# Side-chain changes in a minibinder against ScpB

The target was the SMC-Scp complex subunit ScpB from a Candidatus Woesearchaeota archaeon.

Target sequence: MKELKSKIEAVLFCIPEGVDTKKLARVCGIGSAGHVKTALQEMRKEFEESERGVRLMEKEGIWKFAIPDLHVPLVKEAAKPEIEKAILETLAFIAYKKSAKQSEVVKVRSNKAYNHIKHLEDHGFITAKQKGKTRLLSPTKKFYEYFNLREDEDIKVED

Starting binder: SEEEDLKKLKKINKELIKLLEKIEKASEEEKEKLVKEYLRKFRKGKKILKRHPNPKAEEYGQMFVLGLLAIRSPERKGITSIEEVIEKAKKLN

The two are predicted to dock like this:
């Protein structure tokens, strides 16, 4: 159990987006996803009861480390941004439109948006679908998971 | 008219700024209620934006999404803080 918890902790440290119990079992060399789930539930309680800098969180079967709200200002000040502000603004525009023409994004955000769109595509935050002479850009499932959004509740607009 | 819709968006923006200020100070129990109100006003604003796609009006849509990201992902590195979103939203009006 202690050795298994140590392996799980190491794997989660290296995979900030989180991992399900089946993958954890495979990576840790354990034949039982149920054994891994038991270890994770114990670790979550242990992290909550201690004065640690991180907590263990679960959403829809995906387990990850997260920063307690108390420490968010500290971390934001100390760490480099994962997404540059200008790129984040372009992503926000695409998410606002939910399905945006690339030509429209470039017109609103400037020619720099071509590089923003490439970055967002390469990192899996948006997808593109060809439509005539332009492409339609839409947020991916990774976008919603990364920002803790619910596609059908947070950004959905009825047509 | 586009001028009337823009005035409505500016009003919604002011309301969302006030909600962001409350959310920043709120307990976890209070946050859930305030976030539901934020989403309600967000959707109202988006309906207006669909009627008159206008470059100035679309800046409001972008800003409203940035606010939502700040609310939902305070732990993410490089996410504009609620405080910074408030500052940007005030300048937009």
């Amino acid at each position: 159990m202690k050795e298994l918890k140590s392996k799980i902790e190491a794997v989660l440290f290296c995979i900030p987006e989180g991992v399900d119990t089946k993958k954890l079992a495979r990576v840790c060399g354990i034949g039982s996803a149920g054994h891994v789930k038991t270890a994770l539930q114990e670790m979550r309680k242990e992290f909550e009861e201690s004065e640690r800098g991180v907590r263990l969180m679960e959403k829809e079967g995906i387990w990850k480390f997260a920063i307690p709200d108390l420490h968010v200002p500290l971390v934001k000040e100390a760490a480099k941004p994962e997404i540059e502000k200008a790129i984040l603004e372009t992503l926000a525009f695409i998410a606002y439109k939910k399905s945006a023409k690339q030509s429209e994004v470039v017109k609103v955000r400037s020619n720099k948006a071509y590089n923003h769109i490439k970055h967002l595509e390469d990192h899996g935050f948006i997808t593109a679908k060809q439509k005539g002479k332009t492409r339609l850009l839409s947020p991916t499932k990774k976008f919603y998971e990364y920002f803790n959004l619910r596609e059908d509740e947070d950004i959905k607009v009825e047509d | 008219s586009e001028e009337e819709d823009l005035k409505k968006l500016k009003k919604i923006n002011k309301e969302l700024i006030k909600l962001l200020e409350k959310i920043e100070k709120a307990s976890e129990e209070e946050k859930e209620k305030l976030v539901k109100e934020y989403l309600r006003k967000f959707r109202k604003g988006k309906k207006i934006l669909k009627r008159h796609p206008n470059p100035k009006a679309e800046e409001y849509g972008q800003m409203f999404v940035l606010g939502l990201l700040a609310i939902r992902s305070p732990e993410r590195k490089g996410i504009t803080s609620i405080e910074e979103v408030i500052e940007k939203a005030k300048k937009l009006n």

All structures and binding outcomes here were predicted by computation, and none was measured in an assay.

Step 1. With V65I and L69P in helix 3, the design was expected to be a far weaker binder than the start. Binder V65 had rested on target A92 and Y96, and binder L69 on target F143, F147 and L149. No reliable pose emerged afterwards. Proline probably disturbed the helix, though its effect could not be separated from the isoleucine's.

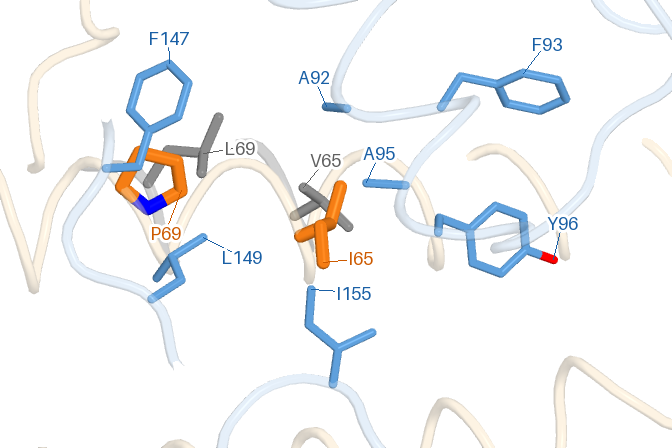
V65I and L69P near target A92, Y96, F147 and L149, with old side chains in gray, new ones in orange and target residues in blue. In every panel, a dashed line is a polar contact in that particular model; the discussion ignores those that don't recur across predictions.

Step 2. R43K and R72K gave what was expected to be a stronger binder than the start. In helix 2, K43 kept the arginine's hydrogen bond to the backbone of target E153. In helix 3, K72 gave up a salt bridge to target D154, stayed against L149 and added a hydrogen bond to the N148 backbone. The shorter side chain may have fitted that loop better, but neither change was isolated. Both were carried forward in the running best.

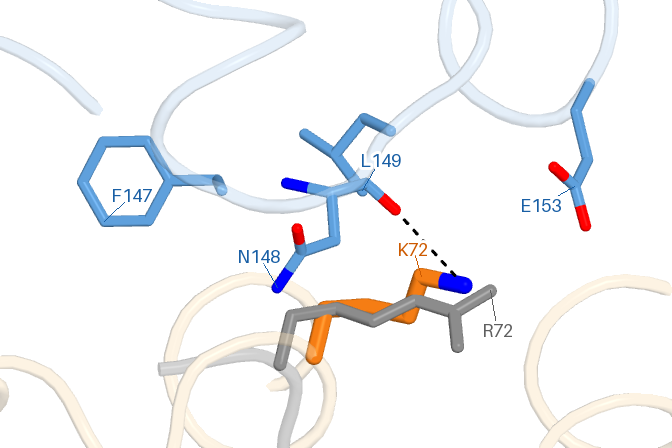
R72K beside target F147, N148, L149 and E153, with the old binder laid onto the new pose.

Step 3. L39R and L66A left the design expected to bind about as well as the running best. Binder position 39, in helix 2, traded packing on target D154 for a salt bridge with E153. Binder L66 had covered target L88, E89 and A92, whereas alanine only grazed L88 and A92, and the pose shifted. The new charge pair may have offset the lost packing. Neither change was kept.

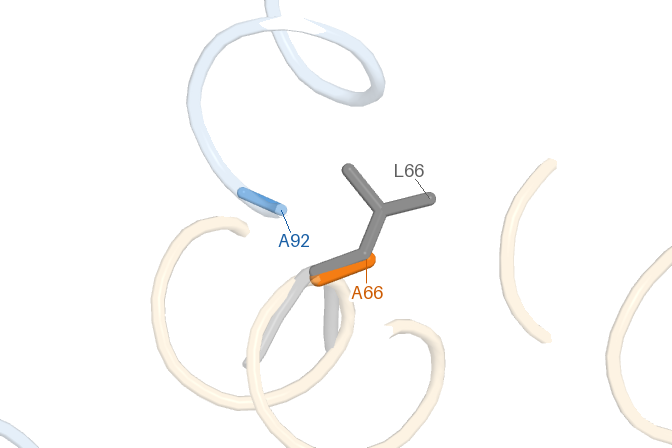
L66A beside target A92, with the old binder laid onto the new pose.

Step 4. After K72Q and K77N, predicted binding was again essentially unchanged. Binder Q72 hydrogen-bonded to the backbone of target F147 and N148, which suggested that a neutral polar side chain could stand in for lysine. In the binder's loop, K77 had lain against target P16 and E82, while asparagine hardly reached E82. The running best stayed.

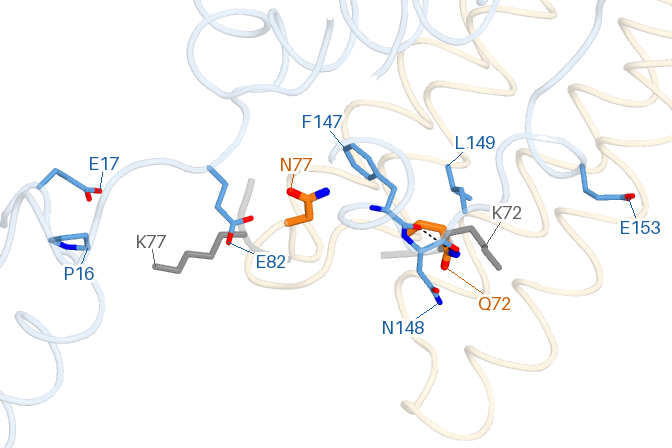
K72Q and K77N among target P16, E82, F147 and N148.

Step 5. The variant with L69Q and R76N was expected to be a much weaker binder, and it had no dependable pose. Binder L69 had sat among target L88, A92, F143 and F147, while binder R76 only brushed target E82. Placing a polar amide in that hydrophobic patch was therefore the likelier cause. The pair was dropped.

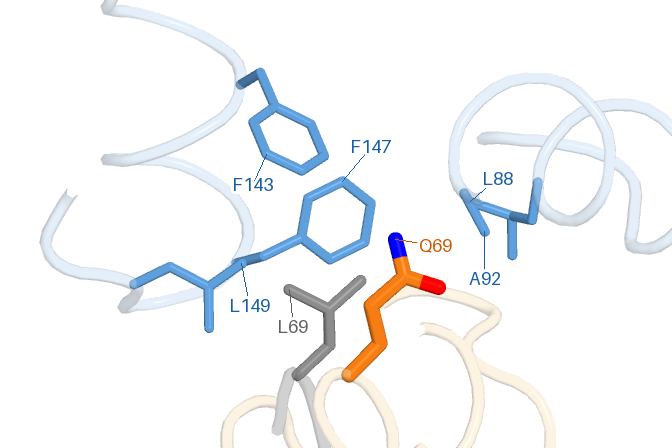
L69Q among target L88, A92, F143, F147 and L149.

Step 6. L39W and K72F also produced a design expected to be a far weaker binder, and were discarded. Binder W39 lost the leucine's contact with target D154 and scarcely met L149. Binder F72 still leaned on target L149, but the hydrogen bonds to N148 were gone. Aromatic rings seemed poorly matched to this polar, acidic loop, although either could have caused the loss.

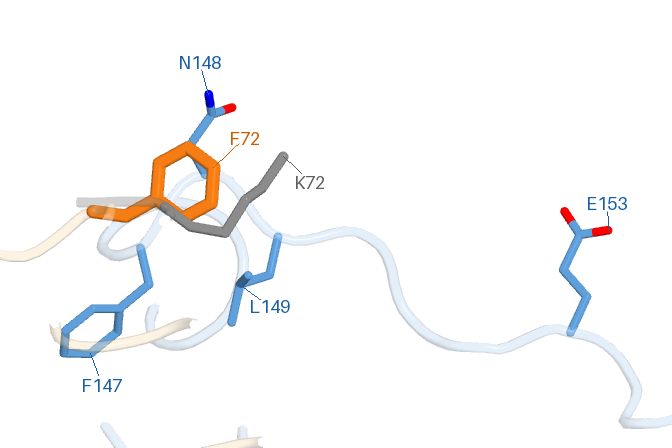
K72F beside target F147, N148, L149 and E153.

Step 7. The loop changes R76E and T80S made no appreciable difference to expected binding. Binder position 76 went from skimming target E82 to skimming K64, and position 80 stayed only lightly in touch with target L88. Such marginal contacts probably explained why even a charge reversal was tolerated. Neither was retained.

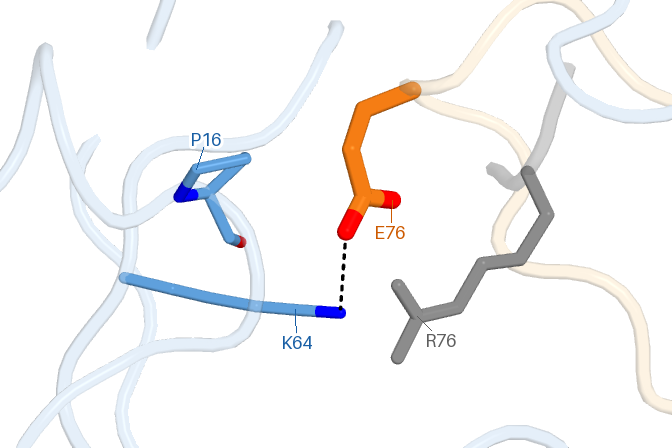
R76E near target P16 and K64, with the old binder laid onto the new pose.

Step 8. With L69Y and K77A, the design was expected to be a weaker binder than the running best. Binder Y69 kept contact with target A92, F143 and F147 and hydrogen-bonded to the A92 backbone, but no longer packed on L88. Binder A77 lost the lysine's packing on target P16 and E82. Since shortening residue 77 had been tolerated in step 4, the bulkier, more polar tyrosine was the main suspect. Both were set aside.

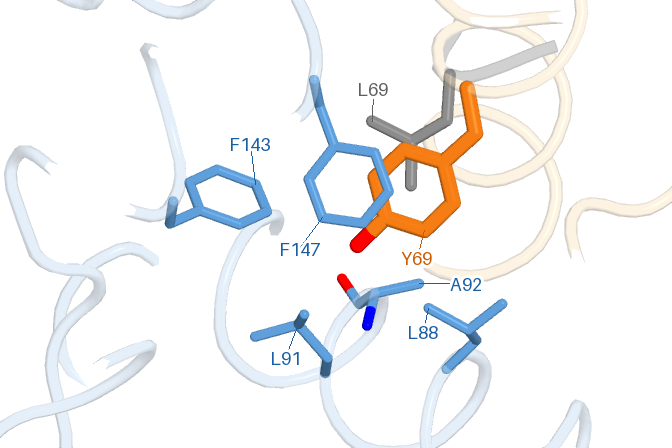
L69Y among target L88, L91, A92, F143 and F147, with the old binder laid onto the new pose.

Step 9. L66Y and L68W, both in helix 3, yielded a binder expected to be about as strong as the running best. Binder Y66 held target L88 and E89 but let go of A92, while binder W68 reached target I155 as well as L149. The pose shifted, apparently accommodating the rings without net benefit, and neither was adopted.

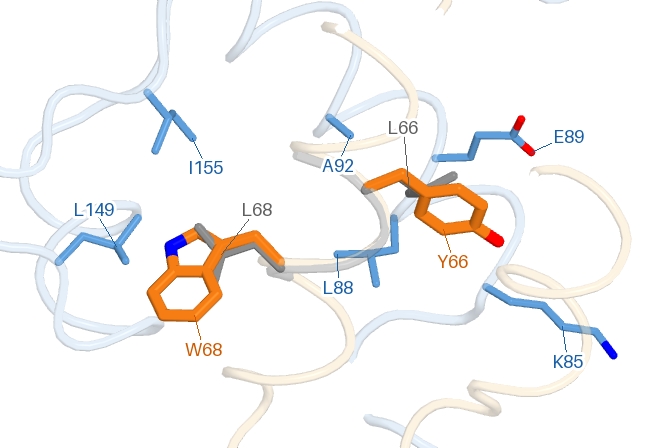
L66Y and L68W near target L88, E89, A92, L149 and I155, with the old binder laid onto the new pose.

Step 10. Combining L66F with K72I gave a design expected to be a far weaker binder. It had no credible pose, so new contacts could not be read. Tyrosine had been tolerated at binder position 66, which pointed tentatively to I72. Like phenylalanine, its side chain could not hydrogen-bond to the backbone around target N148. The running best stood.

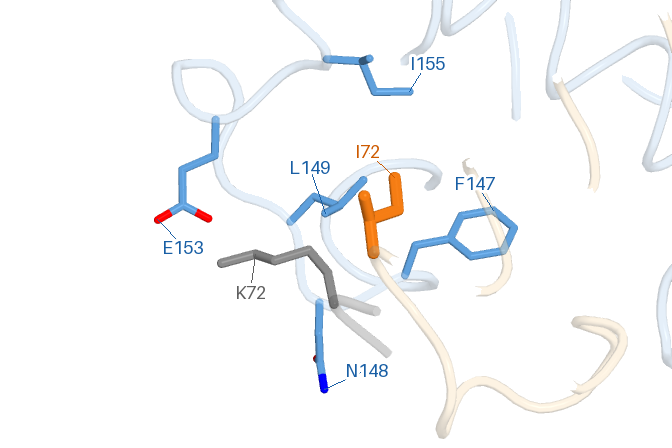
K72I near target F147, N148, L149, E153 and I155.

Step 11. V65F, together with the reversion K72R, was expected to make a weaker binder. Binder F65 extended beyond target A92 and Y96 to A95, F143 and L149. Binder R72 lacked the lysine's extra hydrogen bond to target N148 and lay near the like-charged target K59. The arginine or a crowded ring could have been responsible, and broader contact did not secure a gain. Neither went forward.

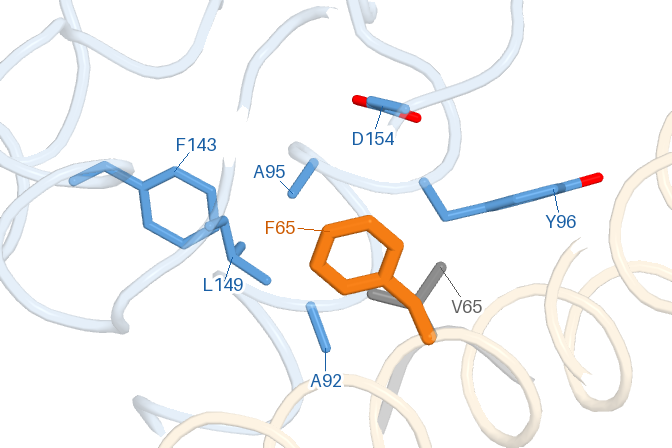
V65F among target A92, A95, Y96, F143 and L149, with the old binder laid onto the new pose.

Step 12. The design carrying L39K and E58Y was expected to be a stronger binder. Binder K39 turned simple packing on target D154 into a salt bridge. In helix 3, binder E58 had paired with target K97 but sat close to the negative E104. Tyrosine gave up that pairing, hydrogen-bonded to E104 and packed on target F93, Y96 and V108. Both changes plausibly improved the chemical match, and both entered the running best.

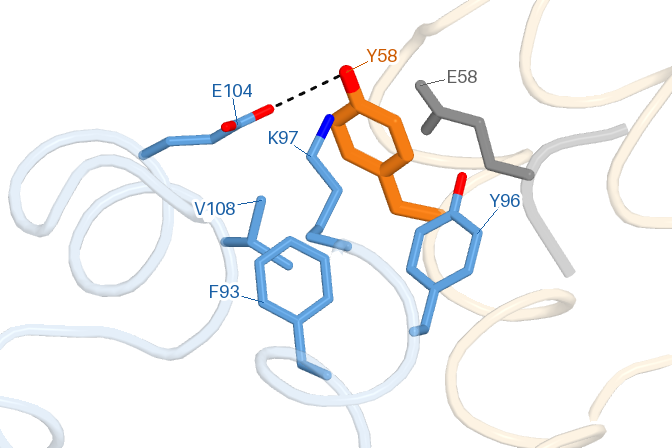
E58Y among target F93, Y96, K97, E104 and V108.

Step 13. K46V, K56R, Q62I and I79F together were expected to give a stronger binder than the step 12 design. Binder V46 kept its packing on target Y96 and V157 without the lysine's hydrogen bonds. Binder I62 likewise stayed on target E89 and F93 but lost a hydrogen bond to R109. Binder F79 remained on target L88 and exchanged Y146 for F147, while residue 56 had no lasting contact before or after. Better hydrophobic matching may have helped, but no single change could be credited. All four were carried forward.

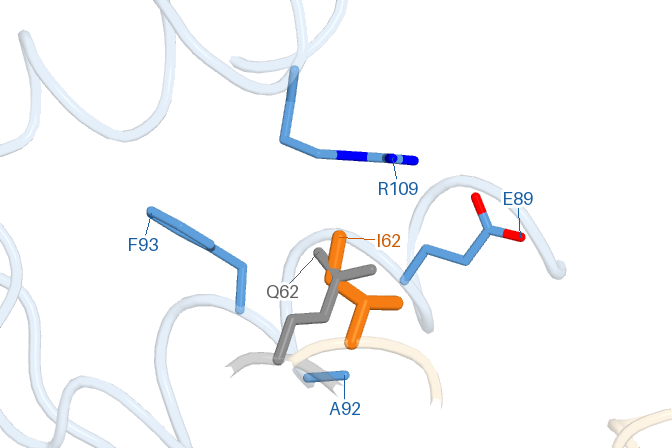
Q62I beside target E89, A92, F93 and R109.

Step 14. With K31L, L68I, E75K and R76P, a weaker binder was expected. Binder residue 31 made no steady contact in either form, and binder I68 loosened the leucine's hold on target L149, D154 and I155. In the binder's loop, K75 lost the hydrogen bond to target N148, and P76 lost both packing and a hydrogen bond at target Y146. The pose shifted, and these losses may have added up. The set was dropped.

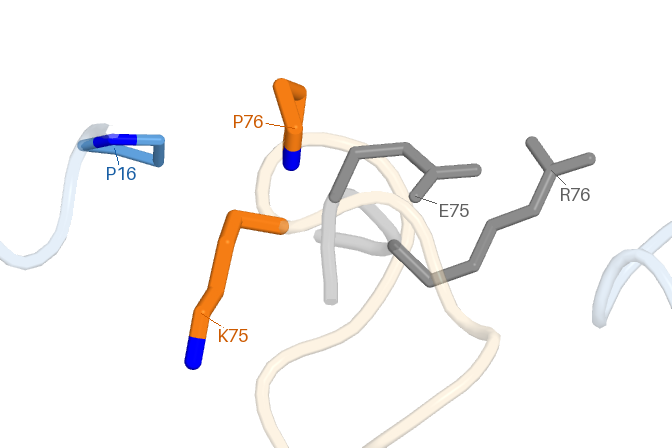
R76P and E75K near target P16, with the old binder laid onto the new pose.

Step 15. E24I and S73A left expected binding about level with the running best. Binder residue 24, in helix 1, had no stable target contact either way. Binder A73 still rested on target F147 but lacked the serine's hydrogen bonds to F147 and N148, which suggested that those bonds were dispensable. Neither change was kept.

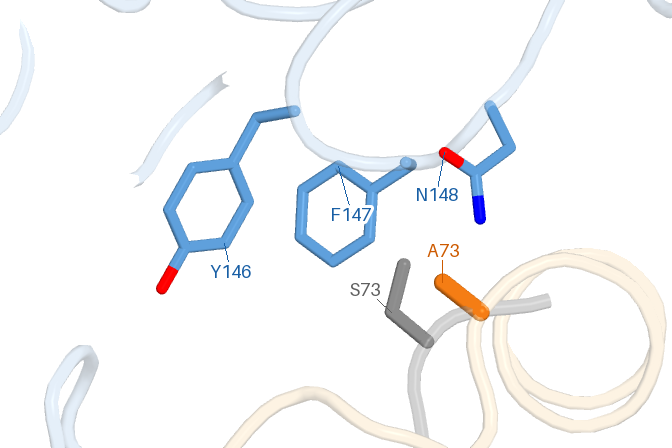
S73A beside target Y146, F147 and N148.

The best design overall came from step 13 and carried L39K, R43K, K46V, K56R, E58Y, Q62I, R72K and I79F. Its interface was modelled with confidence, and it was expected to be a far stronger binder than the start.

Final binder: SEEEDLKKLKKINKELIKLLEKIEKASEEEKEKLVKEYKRKFKKGVKILKRHPNPRAYEYGIMFVLGLLAIKSPERKGFTSIEEVIEKAKKLN

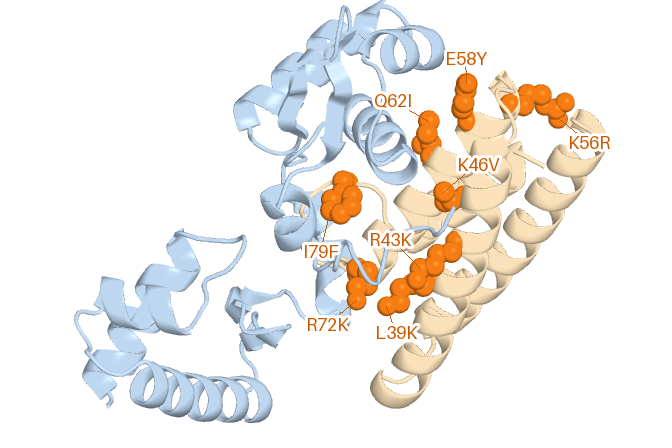
The whole final complex, with the target in pale blue, the binder in pale orange and the side chains that differ from the start as orange spheres.

The predictions favored a hydrophobic binder surface over target L88, A92, F93, Y96, F147 and L149. Binder helix 3 supplied most of it through Y58, I62, V65, L66, L68 and L69, flanked by V46, L49 and F79. Leucine at 69 appeared especially important, since every design with proline, glutamine or tyrosine there fared worse. Valine was best retained at 65, while 66 and 68 could accept larger rings without gain.

Around that core, the predictions favored lysine at binder position 39, facing target E153 and D154, and a hydrogen-bond donor at 43 for the E153 backbone. At binder position 72, they favored lysine or glutamine against the backbone of target N148. Because changes always came in groups, these preferences remained inferences. The choices to avoid were proline or polar groups at binder position 69, purely hydrophobic side chains at 72, and probably tryptophan at 39 or a negative charge at 58, beside target E104.